# Shaping a minibinder against an ABM domain

An isoleucine on a strand of the target offers a binder two things at once: a hydrophobic side chain to lean against and a backbone open to hydrogen bonding. Beside it lie a proline-rich loop and a helical surface of leucines and charged residues. The target is an ABM domain-containing protein from candidate division NC10, and the binder is an 82-residue minibinder.

Target sequence: MTEPLTVIARARAKPGKESALEAALQALLLPTHQEPGCLFYALHRCNDIPGQFVTYERWASREALDAHLASVHVQALLSKLDALLAEPPEIVTYSVVSGGLPEKMRIG

Starting binder sequence: DDDDDDDESFAKNREIFLDLKEEYKELYEKADSSKRRKIAAFADAVRLLFRGFRAAEKKGNPELAGLIIRFLERILERIKAQ

Predicted structure:
Amino acid sequence: MTEPLTVIARARAKPGKESALEAALQALLLPTHQEPGCLFYALHRCNDIPGQFVTYERWASREALDAHLASVHVQALLSKLDALLAEPPEIVTYSVVSGGLPEKMRIG
Amino acid sequence: DDDDDDDESFAKNREIFLDLKEEYKELYEKADSSKRRKIAAFADAVRLLFRGFRAAEKKGNPELAGLIIRFLERILERIKAQ
């Protein structure tokens, strides 16, 4: 049994490409939610920086995340992102630190 | 010969991928502590892309492998520009 992963992925659009980037990221939501290893996946728009987005994600395992990256829907996204992103995306994995009230720490 | 064989595309992609992987490691090893922190900001993205390349090879998806190489190249370009 493998440990779940939290992933926070950040992307920033080229000037003038903000709506196109949002649409491309939004189109990934439903196919990603259908992956058996996807525990949580939600797109967020930065309130203060136009064209900056994050996805807050939970994956059942590293193997689940690897399968996601190899999926046809991620392949389609990657082909669009090269033209839309101002810089390479930042993708960071995290583990939950224990403590606090469990109901305030659960995701999804 | 108009055959663009997937096996031949993977051989080219694997050679390029291995070169990029080595270059990333060398940039980190040669960097001072300030530059290492900047390189480390890309570490999880690079690790995920390394995993993605291996998955693309196993699934026989050379187009994804090529796209992953392009993202790795852009990360290295950004690191070198700093």

Nothing here is measured, since the structures are predictions and every outcome is inferred from them.

The binder's second helix runs past target I91, V92 and T93 toward R62, D66 and A70. Its third helix covers the target from Q75 to P89. Each round is compared with the reference, the best design up to that point.

## Round 1: F17->V

With F17->V in the binder's first helix, predicted binding is greatly improved. Neither residue makes steady contact with the target. Elsewhere, binder D44 gains a hydrogen bond to target T93, and binder K59 gains one to the backbone of target A70. The smaller side chain may let the helices settle differently, but the contacts do not establish a cause. V17 enters the reference.

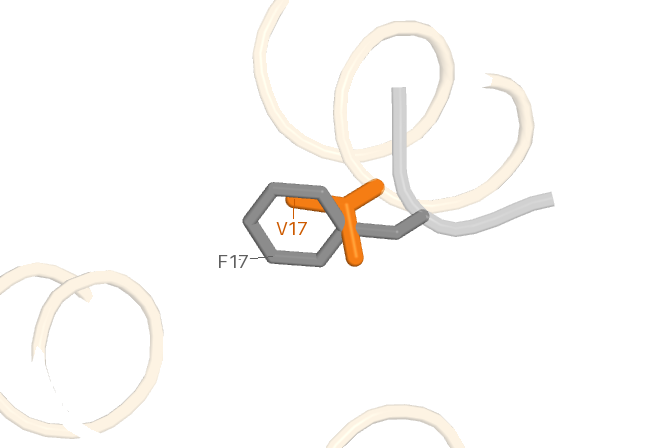
F17->V, with the old side chain in gray and the new in orange; target residues, blue in the close-ups, are too distant to appear here. Throughout, dashed lines are the polar contacts of just the one model drawn; the text counts only contacts that most of the models share.

## Round 2: A45->T

A45->T, in the second helix, improves predicted binding by a wide margin. Alanine already rests against target I91 and shares a backbone-to-backbone hydrogen bond with it. Threonine preserves this arrangement and adds a hydrogen bond to the I91 backbone. Its methyl and hydroxyl groups plausibly suit a strand that presents hydrophobic and polar atoms side by side. T45 is carried forward.

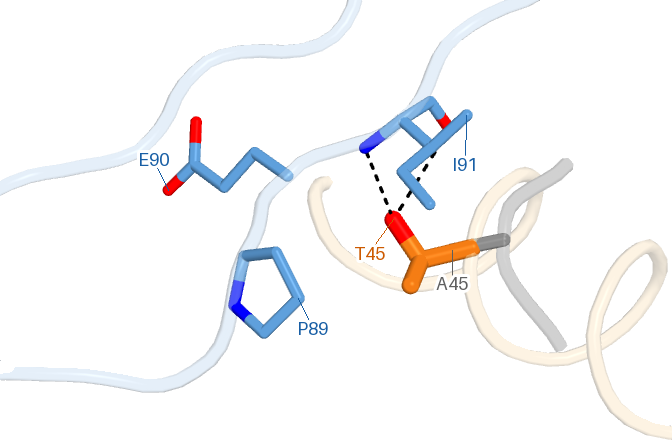
A45->T beside target P89, E90 and I91.

## Round 3: D44->L

Next door, D44->L greatly reduces predicted binding. Aspartate touches target V92 and hydrogen bonds to T93. Leucine spreads across I91, V92 and T93, but its side chain cannot hydrogen bond. Binder L48 also loses target L65, binder K59 stops resting on target A70, and binder R47 comes near the like charge of target R62. Extra hydrophobic contact appears a poor exchange for a polar anchor, and D44 stays.

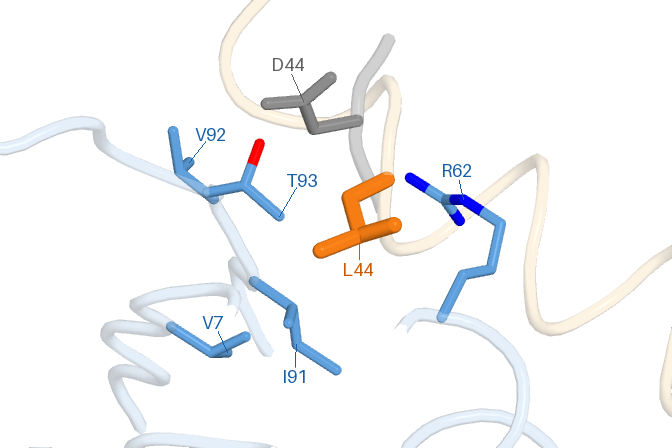
D44->L among target R62, I91, V92 and T93.

## Round 4: D44->Y

Predicted binding is sharply reduced by D44->Y. Tyrosine retains contact with target V92 but, despite its hydroxyl, makes no hydrogen bond to T93. A new bond from binder T45 to the backbone of target P89 does not compensate. Both replacements of D44 give up the T93 bonding, which suggests that a short acceptor fits this spot. The reference stands.

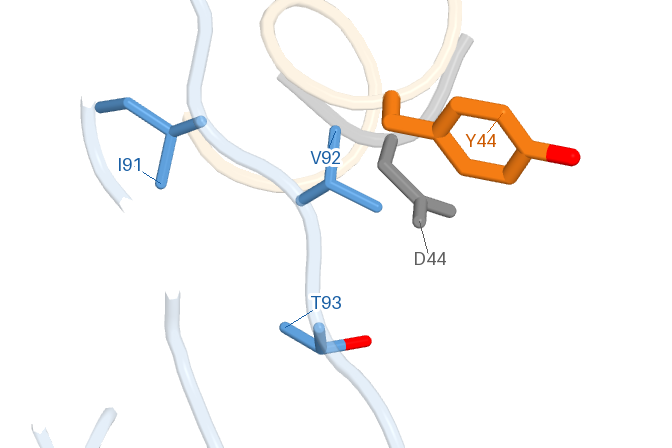
D44->Y against target I91, V92 and T93.

## Round 5: L67->Q

In the third helix, L67->Q leaves predicted binding much reduced. Leucine lies against target L78 and S79. Glutamine still touches L78 and hydrogen bonds to the backbone of target Q75, but lets go of S79. A new hydrogen bond need not be a net gain: an amide must shed water to form it, and probably covers this patch less well than leucine. L67 is retained.

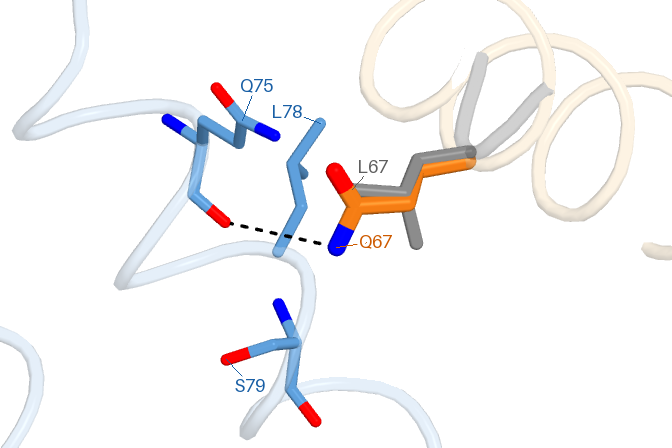
L67->Q near target Q75, L78 and S79.

## Round 6: T45->Y

The substitution T45->Y brings a large reduction in predicted binding. Tyrosine keeps the backbone pairing with target I91 and reaches P89, but lacks threonine's additional bond to I91. Binder L48 loses target T93, and binder F71 loses target P89. The ring may disturb its neighbors in this particular design, which keeps T45.

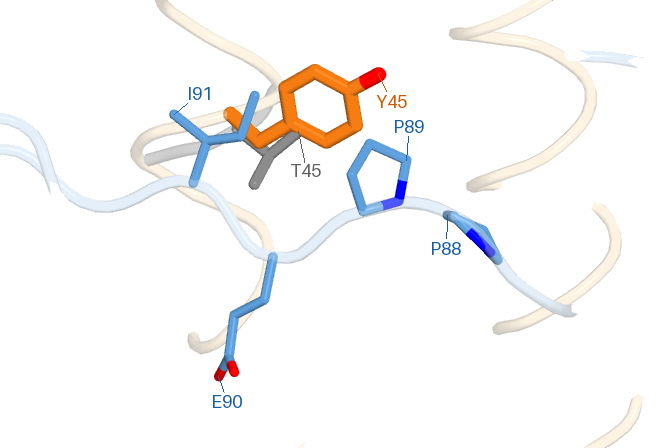
T45->Y alongside target P88, P89, E90 and I91.

## Round 7: R51->K and A55->T

When R51->K and A55->T are made together in the second helix, predicted binding is greatly reduced, and the variant cannot be placed reliably on the target. In the reference, binder R51 forms a salt bridge with target D66 while lying against the like-charged R62. Binder A55 only grazes target D66 and A70. Without a trustworthy structure the new contacts are unknown, and neither substitution can be singled out. Both are dropped.

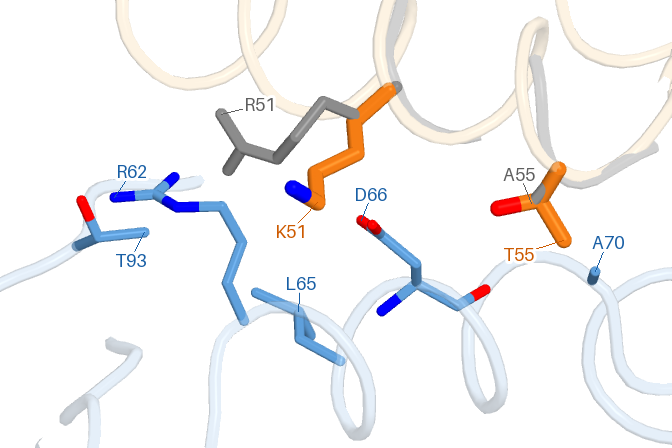
R51->K and A55->T, with the variant laid onto the earlier design's pose near target R62, D66 and A70.

## Round 8: R78->K

R78->K, toward the end of the third helix, leaves predicted binding essentially unchanged. Lysine, like arginine, forms a salt bridge with target E87 and lies against P88, although it packs less against E87. The two long, basic side chains seem interchangeable here, and the reference keeps R78.

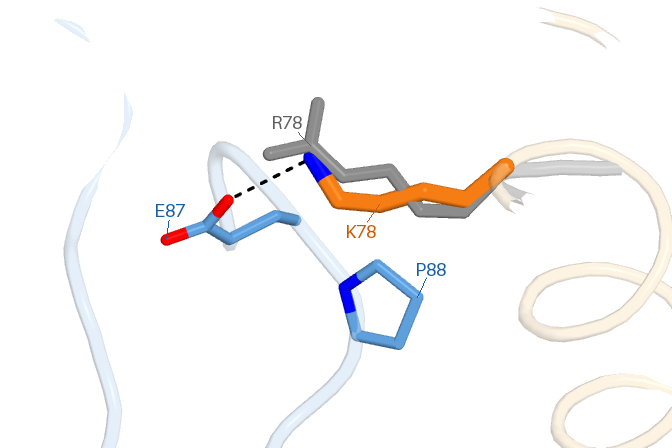
R78->K beside target E87 and P88.

## Round 9: L48->I and R78->W

Predicted binding is improved by the pair L48->I and R78->W. In the second helix, isoleucine maintains leucine's contacts with target L65, L69 and I91, losing only T93. Tryptophan gives up the salt bridge to target E87 but rests against E87 and P88, and binder F42 now reaches P88 too.

Aromatic rings often pack well against proline, which could explain the gain, although the two substitutions cannot be credited separately. The E87 salt bridge is evidently dispensable in this combination. Both join the reference.

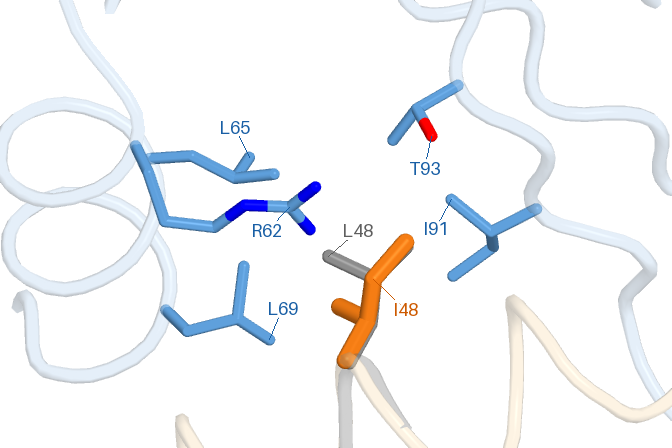
L48->I among target L65, L69, I91 and T93.

## Round 10: F42->Y and L64->T

Combining F42->Y in the second helix with L64->T in the third reduces predicted binding. Tyrosine keeps phenylalanine's contact with target P88, hydrogen bonds to its backbone and touches E90. Threonine hydrogen bonds to target Q75 but no longer reaches A70, whereas leucine spans both. Lost hydrophobic coverage may outweigh the polar gains, though either substitution could be responsible. Neither is adopted.

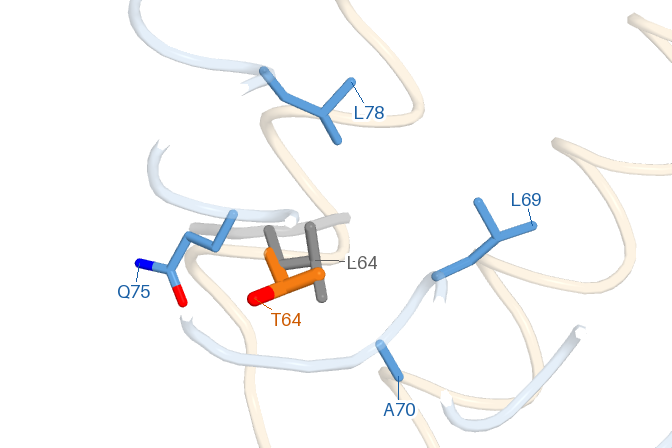
L64->T near target L69, A70, Q75 and L78.

## Round 11: L64->V

On its own, L64->V greatly reduces predicted binding. Valine still touches target A70 and Q75, but binder K59 loses both its packing and its hydrogen bond at A70. Valine and threonine are shorter than leucine and branch at the beta carbon, a shape less suited to helices. Leucine's reach and shape may therefore matter beyond hydrophobicity alone, and L64 remains.

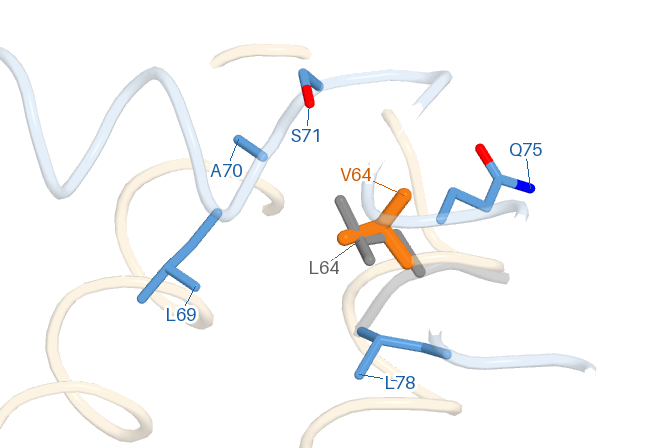
L64->V facing target A70, S71, Q75 and L78.

## Round 12: L67->T

With L67->T, predicted binding is heavily reduced. Threonine touches target Q75 in place of L78 and S79. Across the interface, binder F42 and T45 gain contacts with target P89, while binder D44 loses its hydrogen bonds to target T93, suggesting a shift in seating. As with glutamine, a polar residue seems unable to do leucine's work here. The substitution is discarded.

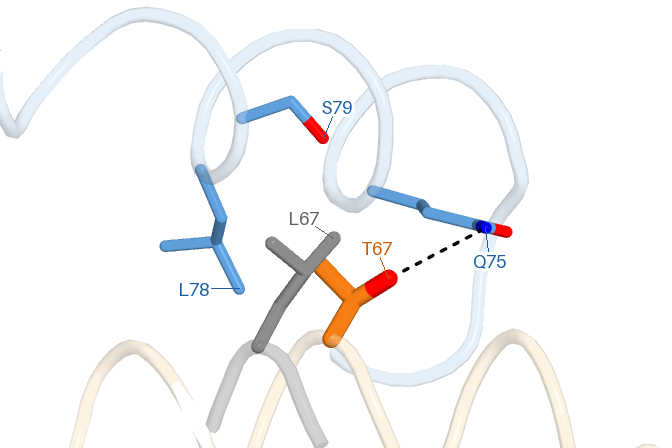
L67->T next to target Q75, L78 and S79.

## Round 13: R51->K

Made alone, R51->K reduces predicted binding. Lysine stays near the positive charge of target R62 but loses arginine's packing and its salt bridge with D66. Binder D44 also loses a hydrogen bond to target T93, and binder I48 loses target L65. A likely reading is that lysine keeps the repulsion without the attraction that offsets it. R51 is kept.

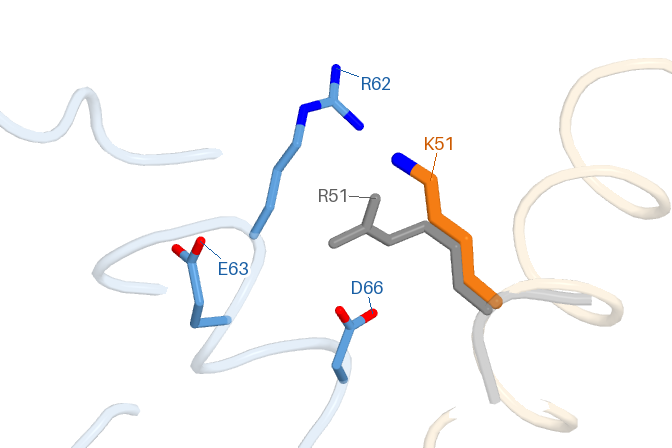
R51->K near target R62, E63 and D66.

## Round 14: F71->W

Predicted binding is about unchanged after F71->W in the third helix. Phenylalanine contacts target L78, L81 and P89. Tryptophan holds L81 and P89 while trading L78 for D82 and L85. This largely hydrophobic patch appears to accept a bigger ring without rewarding it, so F71 stays.

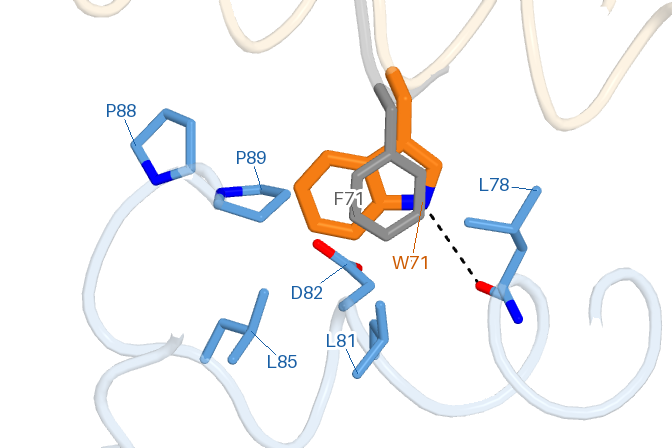
F71->W among target L78, L81, D82, L85 and P89.

## Round 15: R51->S and F71->M

Together, R51->S and F71->M leave predicted binding roughly unchanged. Serine replaces the salt bridge with a hydrogen bond to target D66 and removes the positive charge beside target R62. Methionine keeps target L81 and P89 but loses L78, and binder I48 loses target L65.

The substitutions might offset each other. Still, the comparison with lysine suggests that engaging D66 matters more at binder position 51 than carrying a charge. The reference remains as it is.

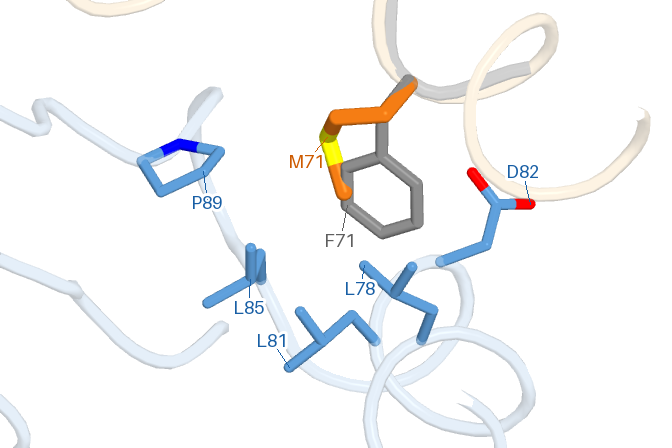
F71->M facing target L78, L81, L85 and P89.

## Round 16: T45->Y

Applied to the present reference, T45->Y leaves predicted binding effectively unchanged. Tyrosine again keeps the backbone pairing with target I91, reaches P89 and forfeits threonine's additional hydrogen bond. Binder I48, F71 and I75 lose target I91, P89 and P88, respectively.

The same substitution is costly in round 6, before I48 and W78 are present. The contacts do not explain the difference, but the effect of a substitution can evidently depend on its background. T45 is retained.

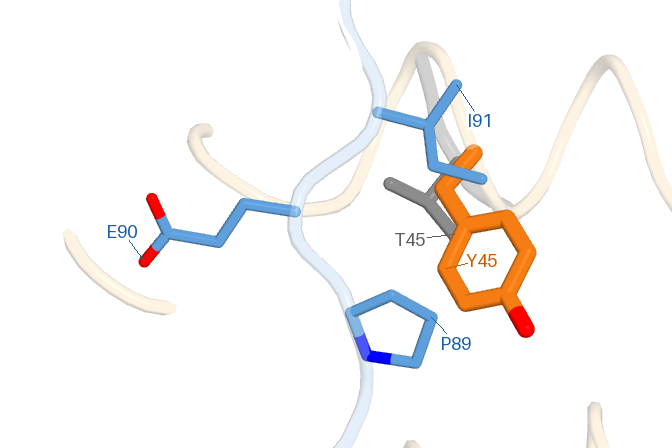
T45->Y beside target P89, E90 and I91.

## The resulting design

The best design is the one from round 9, carrying F17->V, A45->T, L48->I and R78->W. Its interface is confidently modelled, and its predicted binding is greatly improved over the start.

Final binder sequence: DDDDDDDESFAKNREIVLDLKEEYKELYEKADSSKRRKIAAFADTVRILFRGFRAAEKKGNPELAGLIIRFLERILEWIKAQ

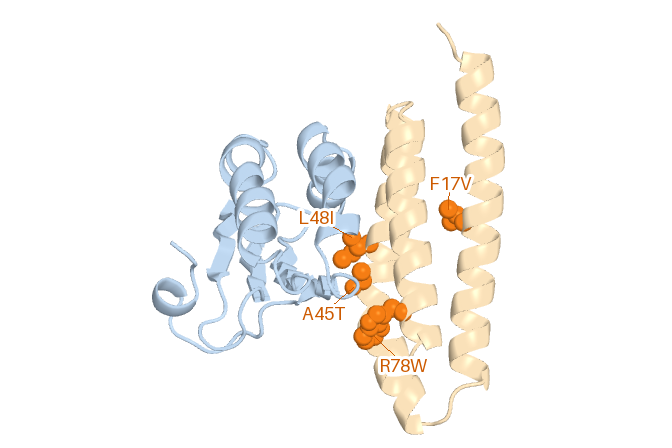
The final complex, with the target in pale blue, the binder in pale orange and the side chains that differ from the start as orange spheres.

## What this target wants from a binder

Along the target strand, the predictions favor compact hydrogen-bonding residues: aspartate at binder position 44 for T93 and threonine at 45 for I91. Beside them, a branched hydrophobic residue at 48 covers target L65, L69 and I91. Away from the interface, valine is preferred to phenylalanine at 17.

Against the target helices, the predictions favor leucine at binder positions 64 and 67. Position 51 does best when it engages target D66, through arginine or possibly serine. Binder position 71 accepts several large hydrophobic side chains against target L81 and P89. At binder position 78, tryptophan against target P88 is favored in combination with I48. Binder R70 and R74 form salt bridges with target D82, though their importance is untested.

The predictions argue against leucine or tyrosine at binder position 44, shorter or polar replacements at 64 and 67, and lysine at 51. Tyrosine at 45 is at best neutral. New contacts are no assurance of a gain when they displace those that already seat the binder.